# Side chain by side chain: a nanobody against a Tail E family protein

The target is the Tail E family protein from [Enterobacter] lignolyticus: MTTYTDDVVTLDKPLKRGEQQIETITLLKPTAGTLRGVSLASVANAEVDALIKVLPRMTSPSLTEQEVAALELPDLVALAGKVVGFLSPMSAS

The binder began as this nanobody, numbered sequentially along its chain: QVQLQESGGGLVQAGGSLRLTCALSERLSLNWQLGWFRQPPGKEREFVASLILLGDVTHYTDSVKGRFTISRDNAENTLYLQMNSLKTEDTAVYYCAARNWLDAILGGGTVYWGQGTQVTVSS

Backbone model:
Amino acid sequence: MTTYTDDVVTLDKPLKRGEQQIETITLLKPTAGTLRGVSLASVANAEVDALIKVLPRMTSPSLTEQEVAALELPDLVALAGKVVGFLSPMSAS
Amino acid sequence: QVQLQESGGGLVQAGGSLRLTCALSERLSLNWQLGWFRQPPGKEREFVASLILLGDVTHYTDSVKGRFTISRDNAENTLYLQMNSLKTEDTAVYYCAARNWLDAILGGGTVYWGQGTQVTVSS
Repeated sequence: MTTYTDDVVTLDKPLKRGEQQIETITLLKPTAGTLRGVSLASVANAEVDALIKVLPRMTSPSLTEQEVAALELPDLVALAGKVVGFLSPMSAS
Repeated sequence: QVQLQESGGGLVQAGGSLRLTCALSERLSLNWQLGWFRQPPGKEREFVASLILLGDVTHYTDSVKGRFTISRDNAENTLYLQMNSLKTEDTAVYYCAARNWLDAILGGGTVYWGQGTQVTVSS
């Protein structure tokens, strides 16, 4: 199906890994294990500390915490919106 | 209490376009998500599209992908649904909806509904 394109964020500022750049990040559907050690309320509030911990566990390529912490804010916000979308999709209403 | 009012429905020929507008009674914070639902004749209300204000993240039901676009104008407190390449099966009453996604996760969230606007696509 086409769900993986709906879960892709194109970064405004690509991340560098040596000579390569990461321009797009795919969000993976989280499970309870993805949120282990992180409060559900903190993720739901898009708290930065929570996002730094959770995004490495649900991104492809898998980001490091340092990479998440270094994102430009518009890019972090775009990723945060995808995470929130998994927590309470309006389509299930 | 947020109030929603749809407009822009009408009669259109298949292949045509229509733009629905949903006026919101107040500016909503980034903790909200907006959406469009539709109720075809004799069927239950079904999801069409949603927009999460945090990051302007959109989702669409498969049958409208590539044809419909959800968007908003923050300055005007307005949600839009641009409907292109309309088909007779798109005939329905269209509703806009709003929900605080944080409240929904915490076990309470109320969906606020508009009154609906009729879209009729003729062959």

Nothing was tested at the bench; all structures and effects on binding are computational predictions.

## Trial 1: L34R/I52V/R99M

In the starting design, R99 in CDR3 hydrogen-bonded to the target's S88 and the backbone of S88 and P89, and lay against M90. I52 in CDR2 touched target V84, while L34 in CDR1 only grazed M90.

The triple variant ranked lower than the starting design and had no reliable docked structure. Methionine cannot reproduce arginine's hydrogen bonds, which is one plausible cause, but any of the changes could have contributed.

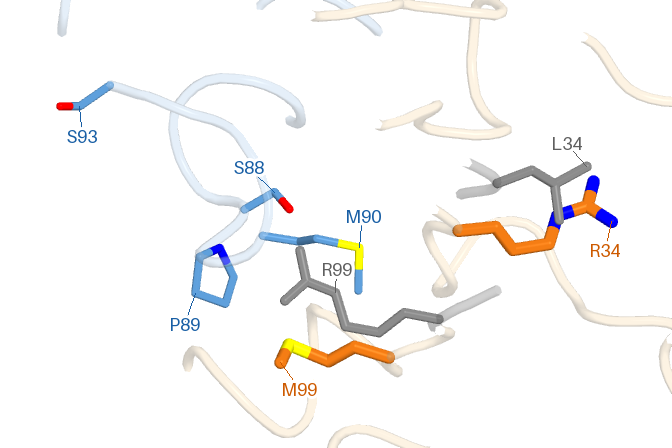
R99M and L34R near target S88, P89, M90 and S93, with old side chains in gray, new ones in orange and target residues in blue. The close-ups each come from a single predicted structure, whose polar contacts are dashed; the text goes by what most predictions agree on, which may be fewer bonds.

## Trial 2: G55A

G55 in CDR2 brushed the target's helical residues V77 and A78. With alanine there, predicted affinity fell, and the model could not place the binder with confidence. Glycine permits backbone angles that other residues resist, so the loop may have needed that freedom.

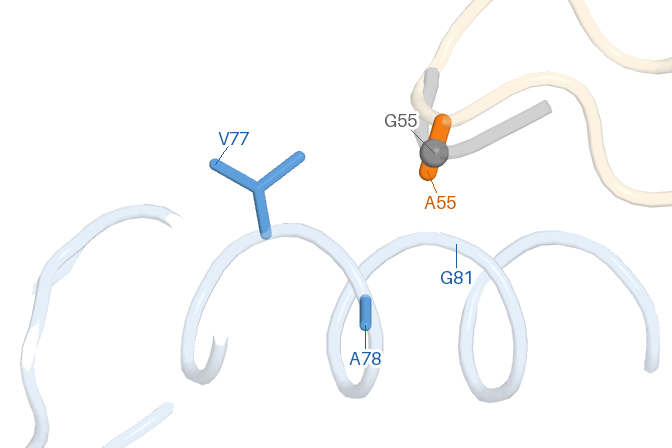
G55A beside target V77, A78 and G81.

## Trial 3: V57I

Further along CDR2, V57 rested on target G81 and K82. The isoleucine variant underperformed in silico, and its binding position was uncertain. A helical glycine lets a partner come very close to the backbone, perhaps leaving no room for an extra carbon.

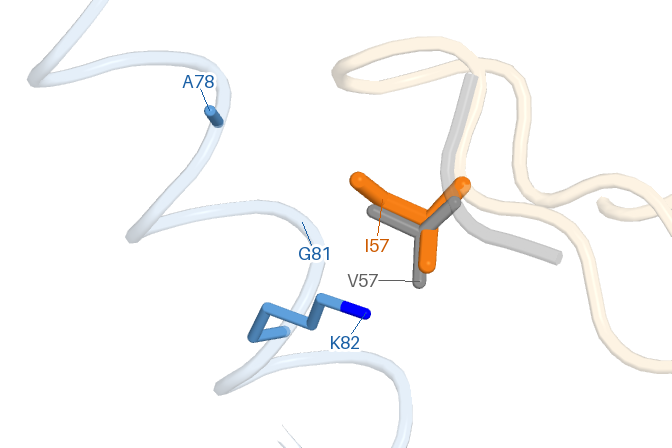
V57I with target A78, G81 and K82.

## Trial 4: S50A

S50, at the base of CDR2, touched the target's loop residue M90. The alanine version was expected to be a weaker binder, and no dependable complex emerged. The serine had no hydrogen bond to the target, so the contacts did not explain why its hydroxyl mattered.

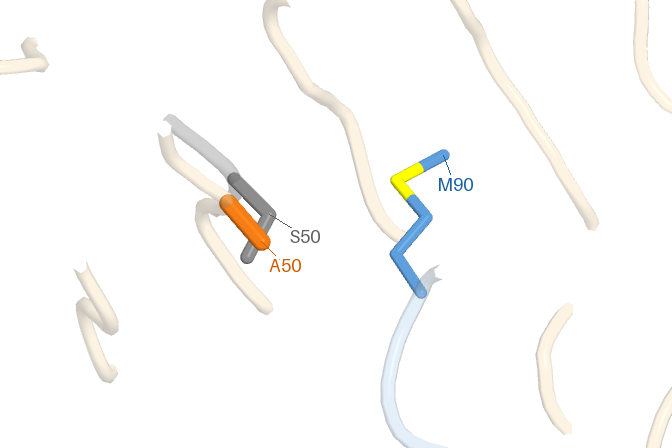
S50A next to target M90.

## Trial 5: Q33Y

Q33 in CDR1 also lay against target M90. Tyrosine at this position was predicted to destabilize the complex, and the docking became uncertain. Aromatic rings often pair well with methionine, but a rigid ring may have fitted this spot less easily than flexible glutamine.

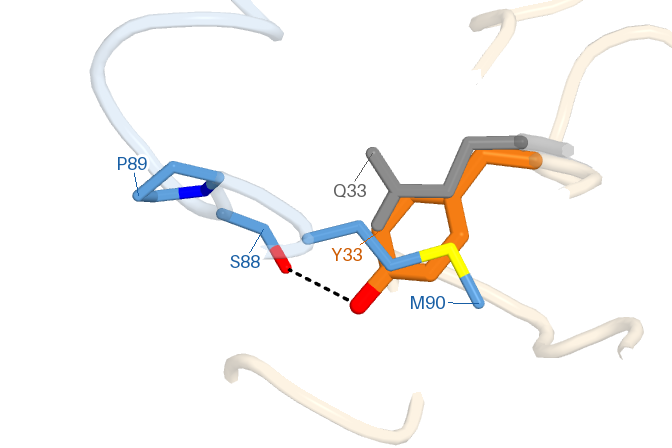
Q33Y near target S88, P89 and M90.

## Trial 6: L34Y/G35I/A98Y

L34 and G35 in CDR1 and A98 in CDR3 each had only a glancing contact with target M90. Enlarging them together gave a design that ranked lower and lacked a trustworthy placement. The added bulk may have crowded M90 or disturbed the nanobody's own core, though no single change could be blamed. The starting design remained the incumbent.

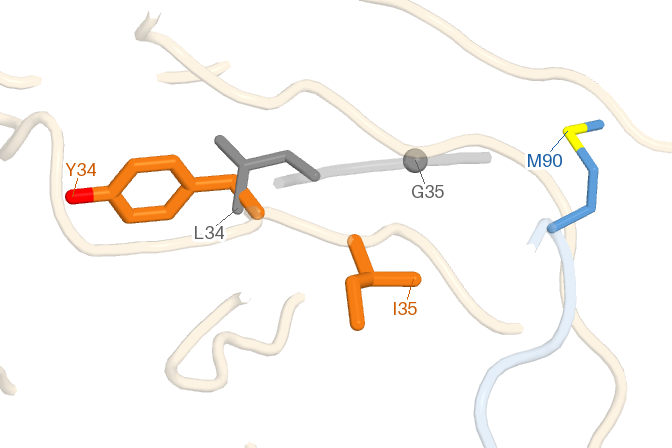
L34Y and G35I around target M90.

## Trial 7: W101Y

W101 in CDR3 spanned the target's helical residues A44, N45 and V84. The tyrosine variant outperformed the starting design in silico and became the incumbent.

Y101 kept only the contact with V84. Since touching less of the target came with a better result, the large indole may have been an awkward fit, with a smaller side chain letting the loop settle more comfortably.

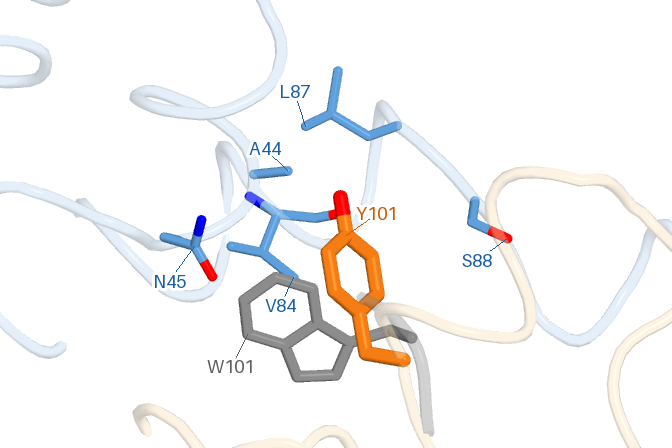
W101Y among target A44, N45, V84, L87 and S88.

## Trial 8: L102I

In the incumbent, the neighboring L102 touched target A44. Predicted affinity rose with isoleucine, and the change was carried forward alongside Y101.

I102 met target N45 instead, while the binder's I105 picked up A44 and its L106 reached A41. Isoleucine branches closer to the backbone than leucine does, which may have nudged CDR3 into better nonpolar contact with this helix.

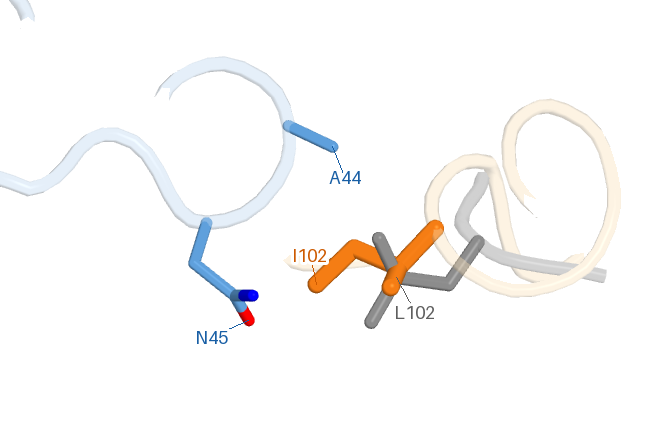
L102I beside target A44 and N45.

## Trial 9: R99K

R99 now hydrogen-bonded to target S88 and S93 and to the backbone of S88 and P89, while still touching M90. The lysine variant was expected to bind more weakly and was dropped.

K99 retained the bonds to S88 and the P89 backbone, plus the M90 contact, but lost those to the S88 backbone and S93. In the binder's framework, F47 left target S91 as F37 gained S91 and A92. Because the charge was unchanged, arginine's advantage probably lay in its broad guanidinium group, which can reach several acceptors at once.

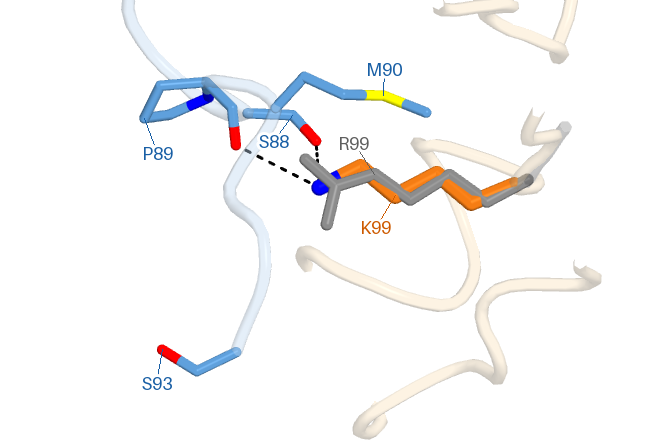
R99K with target S88, P89, M90 and S93.

## Trial 10: I105L

I105 in CDR3 nestled against target L40, A44, L87 and S88. Swapping it for leucine was predicted to destabilize the complex, so isoleucine stayed.

L105 held L87 and S88 but let go of L40 and A44, and the binder's L106 lost target A41. A new hydrogen bond from Y101 to the target's A44 backbone apparently did not compensate. The two isomers are similarly hydrophobic, so shape was the likely difference.

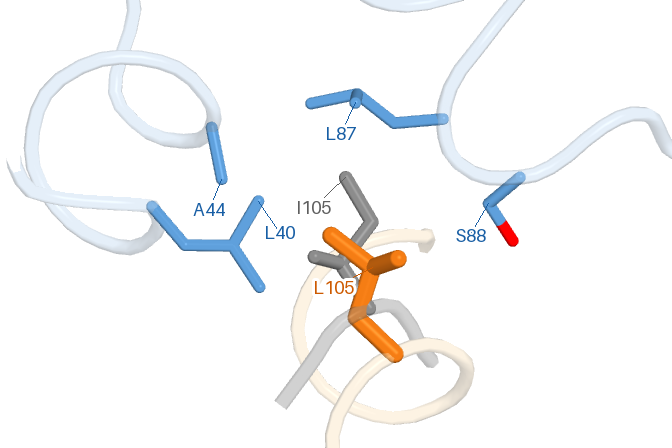
I105L among target L40, A44, L87 and S88.

## Trial 11: L106F

L106, next in CDR3, lay on target A41. The phenylalanine variant ranked about level with the incumbent and was not adopted.

The ring covered target L40, A41 and A44, but the binder's I105 gave up L40 and A44. One residue seemed simply to have taken over its neighbor's surface, for little net gain.

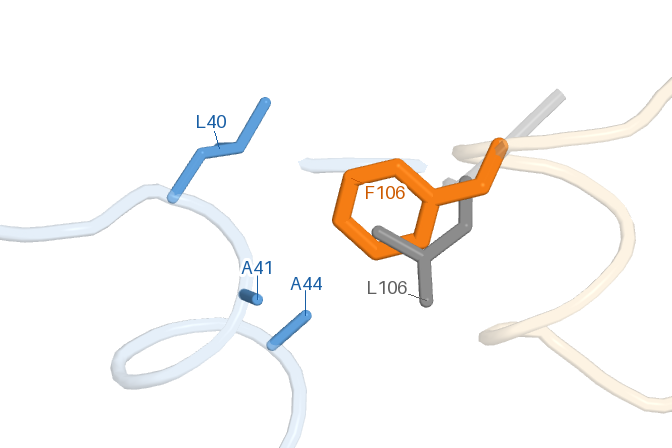
L106F against target L40, A41 and A44.

## Trial 12: S29N/Y101W/I102L

S29 in CDR1 had no consistent contact with the target, while Y101 touched target V84 and I102 touched N45. The changes at 101 and 102 restored the starting residues.

This combination ranked far lower, with no convincing bound arrangement. Undoing both earlier gains probably accounted for some of the drop, although S29N could have added to it.

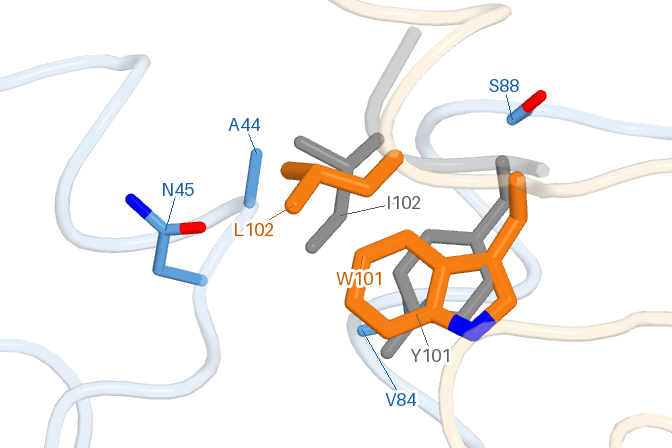
Y101W and I102L near target A44, N45, V84 and S88.

## Trial 13: L54S

L54 in CDR2 sat on target V77, A80 and G81. With serine in its place, predicted affinity fell sharply, and the model no longer settled on a complex.

Those target residues form a shallow, nonpolar stretch of helix that leucine is well suited to cover. A short, polar serine would leave much of it bare, so L54 was probably a key anchor.

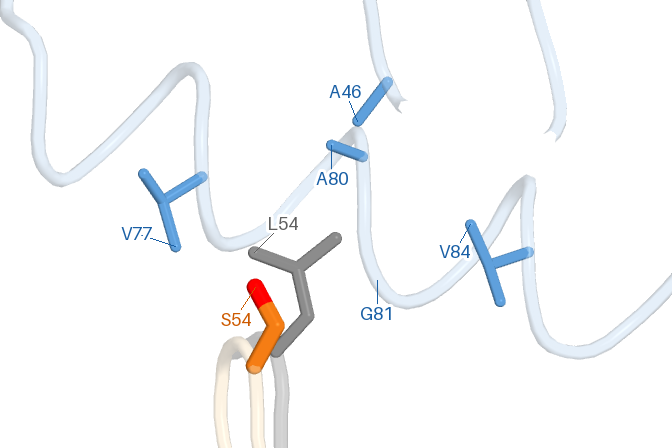
L54S, laid onto the earlier design's pose, with target A46, V77, A80, G81 and V84.

## Trial 14: G35D

G35 in CDR1 lay just within reach of target M90. The aspartate variant underperformed badly in silico.

D35 made no lasting contact with the target. The binder's Q33 and F37 lost M90, and F47 lost S91. Meanwhile its H59 met M90, F37 moved to A92, and R99 bonded to the S91 backbone. A charged side chain in this confined spot probably pushed the methionine out of its seat.

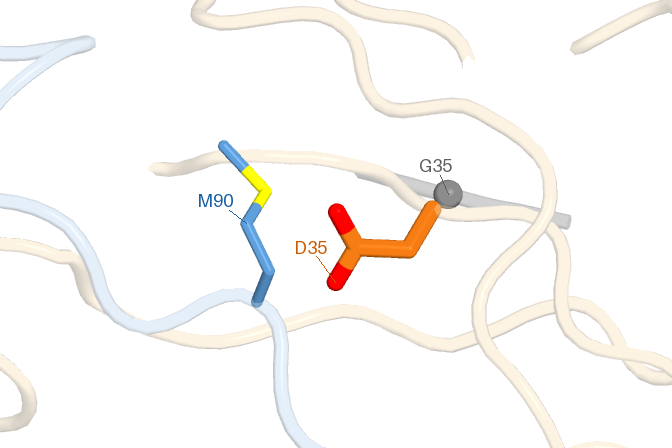
G35D near target M90.

## Trial 15: I52E/L54A/A104E

In CDR2, I52 touched target V84 and L54 covered V77, A80 and G81; A104 in CDR3 skimmed S88. The variant was expected to be a much weaker binder, and its placement was unreliable.

Shortening L54 would remove nonpolar cover, as in trial 13, and glutamate is a poor partner for valine. Both explanations were plausible, but neither could be separated from the effect of A104E.

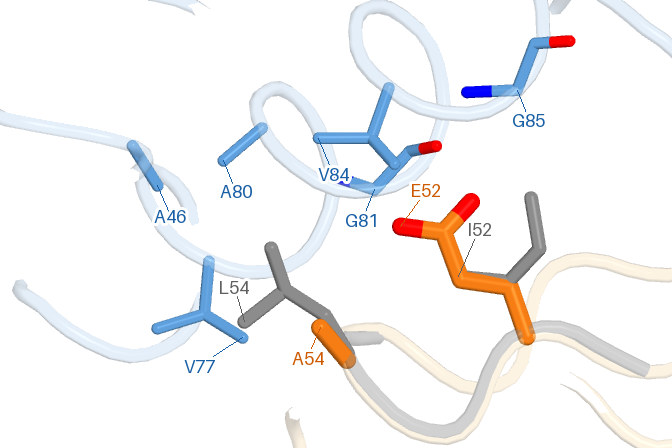
L54A and I52E, laid onto the earlier design's pose, with target A46, V77, A80, G81, V84 and G85.

## Trial 16: Y101D

Y101 in CDR3 still leaned on target V84. Predicted affinity was essentially unchanged with aspartate, and the incumbent kept its tyrosine.

D101 also touched V84, although the binder's R99 lost its bond to the target's P89 backbone. An aromatic ring therefore seemed unnecessary here, consistent with the idea that trial 7 had helped by removing bulk.

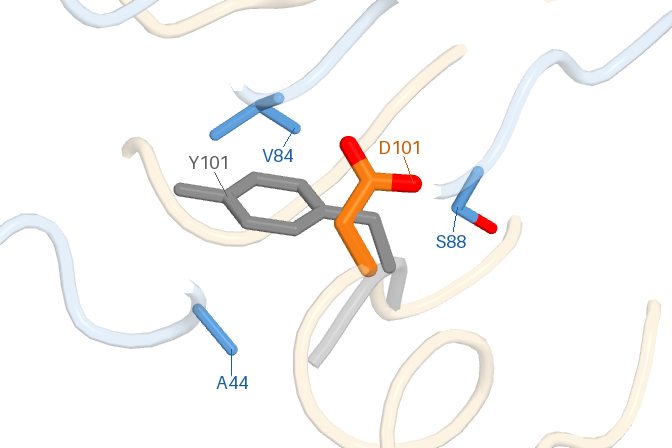
Y101D with target A44, V84 and S88.

## Trial 17: V57T/Y101I/I102V

V57 in CDR2 contacted target G81 and K82, while Y101 and I102 in CDR3 contacted V84 and N45, respectively. Together, the changes were predicted to stabilize the complex, and all were kept.

T57 and I101 preserved their predecessors' contacts, and V102 shifted to target A44. The binder's I52 lost V84, and R99 lost its bonds to S93 and the P89 backbone, so the gain was not obvious from the contacts. Threonine keeps valine's shape while adding polarity near K82, and the smaller CDR3 residues may have fitted more easily, but no change could be credited alone.

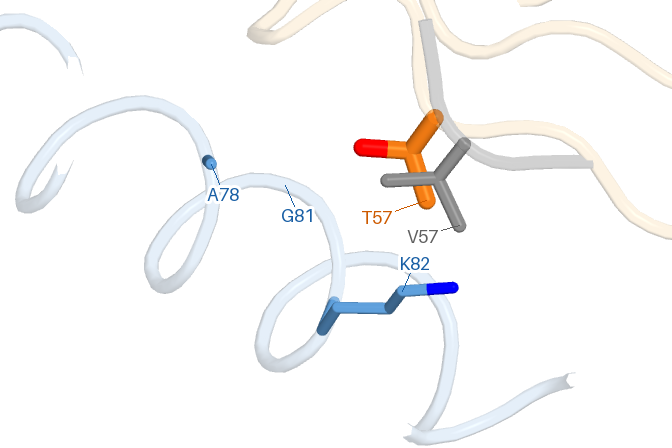
V57T beside target A78, G81 and K82.

## What this target wants

The best design overall came from trial 17 and differed from the start by V57T/W101I/L102V. It ranked far higher than the starting design, and its interface was predicted with confidence.

Its sequence was: QVQLQESGGGLVQAGGSLRLTCALSERLSLNWQLGWFRQPPGKEREFVASLILLGDTTHYTDSVKGRFTISRDNAENTLYLQMNSLKTEDTAVYYCAARNIVDAILGGGTVYWGQGTQVTVSS

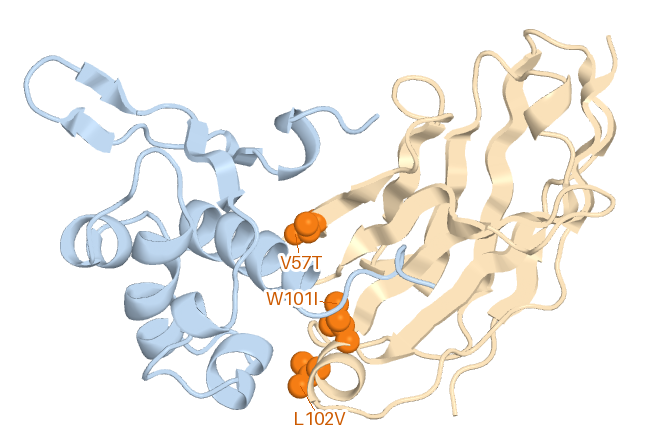
The final complex, with the target in pale blue, the binder in pale orange and side chains that differ from the start as orange spheres.

The predictions favored well-fitted nonpolar side chains on the target's helices. In CDR2, that meant L54 over target V77, A80 and G81, a glycine at 55, and a compact valine or threonine at 57 against G81 and K82. In CDR3, I105 covered target L40, A44 and L87, supported by L106 on L40 and A41, where phenylalanine offered no advantage. Position 101, facing target V84, tolerated varied side chains smaller than tryptophan, and the better designs had isoleucine or valine at 102.

At the target's loop, the models preferred arginine at binder position 99, hydrogen-bonded to S88 and its backbone. They also favored leaving target M90 seated among the binder's Q33, F37, S50 and R99, with glycine at 35.

The changes to avoid, by these predictions, were a small polar residue at 54, a negative charge at 35, added bulk around target M90 or at binder positions 55 and 57, and loss of the serine at 50. Even R99K and I105L were expected to weaken binding, so side-chain shape appeared to matter as well as charge and hydrophobicity.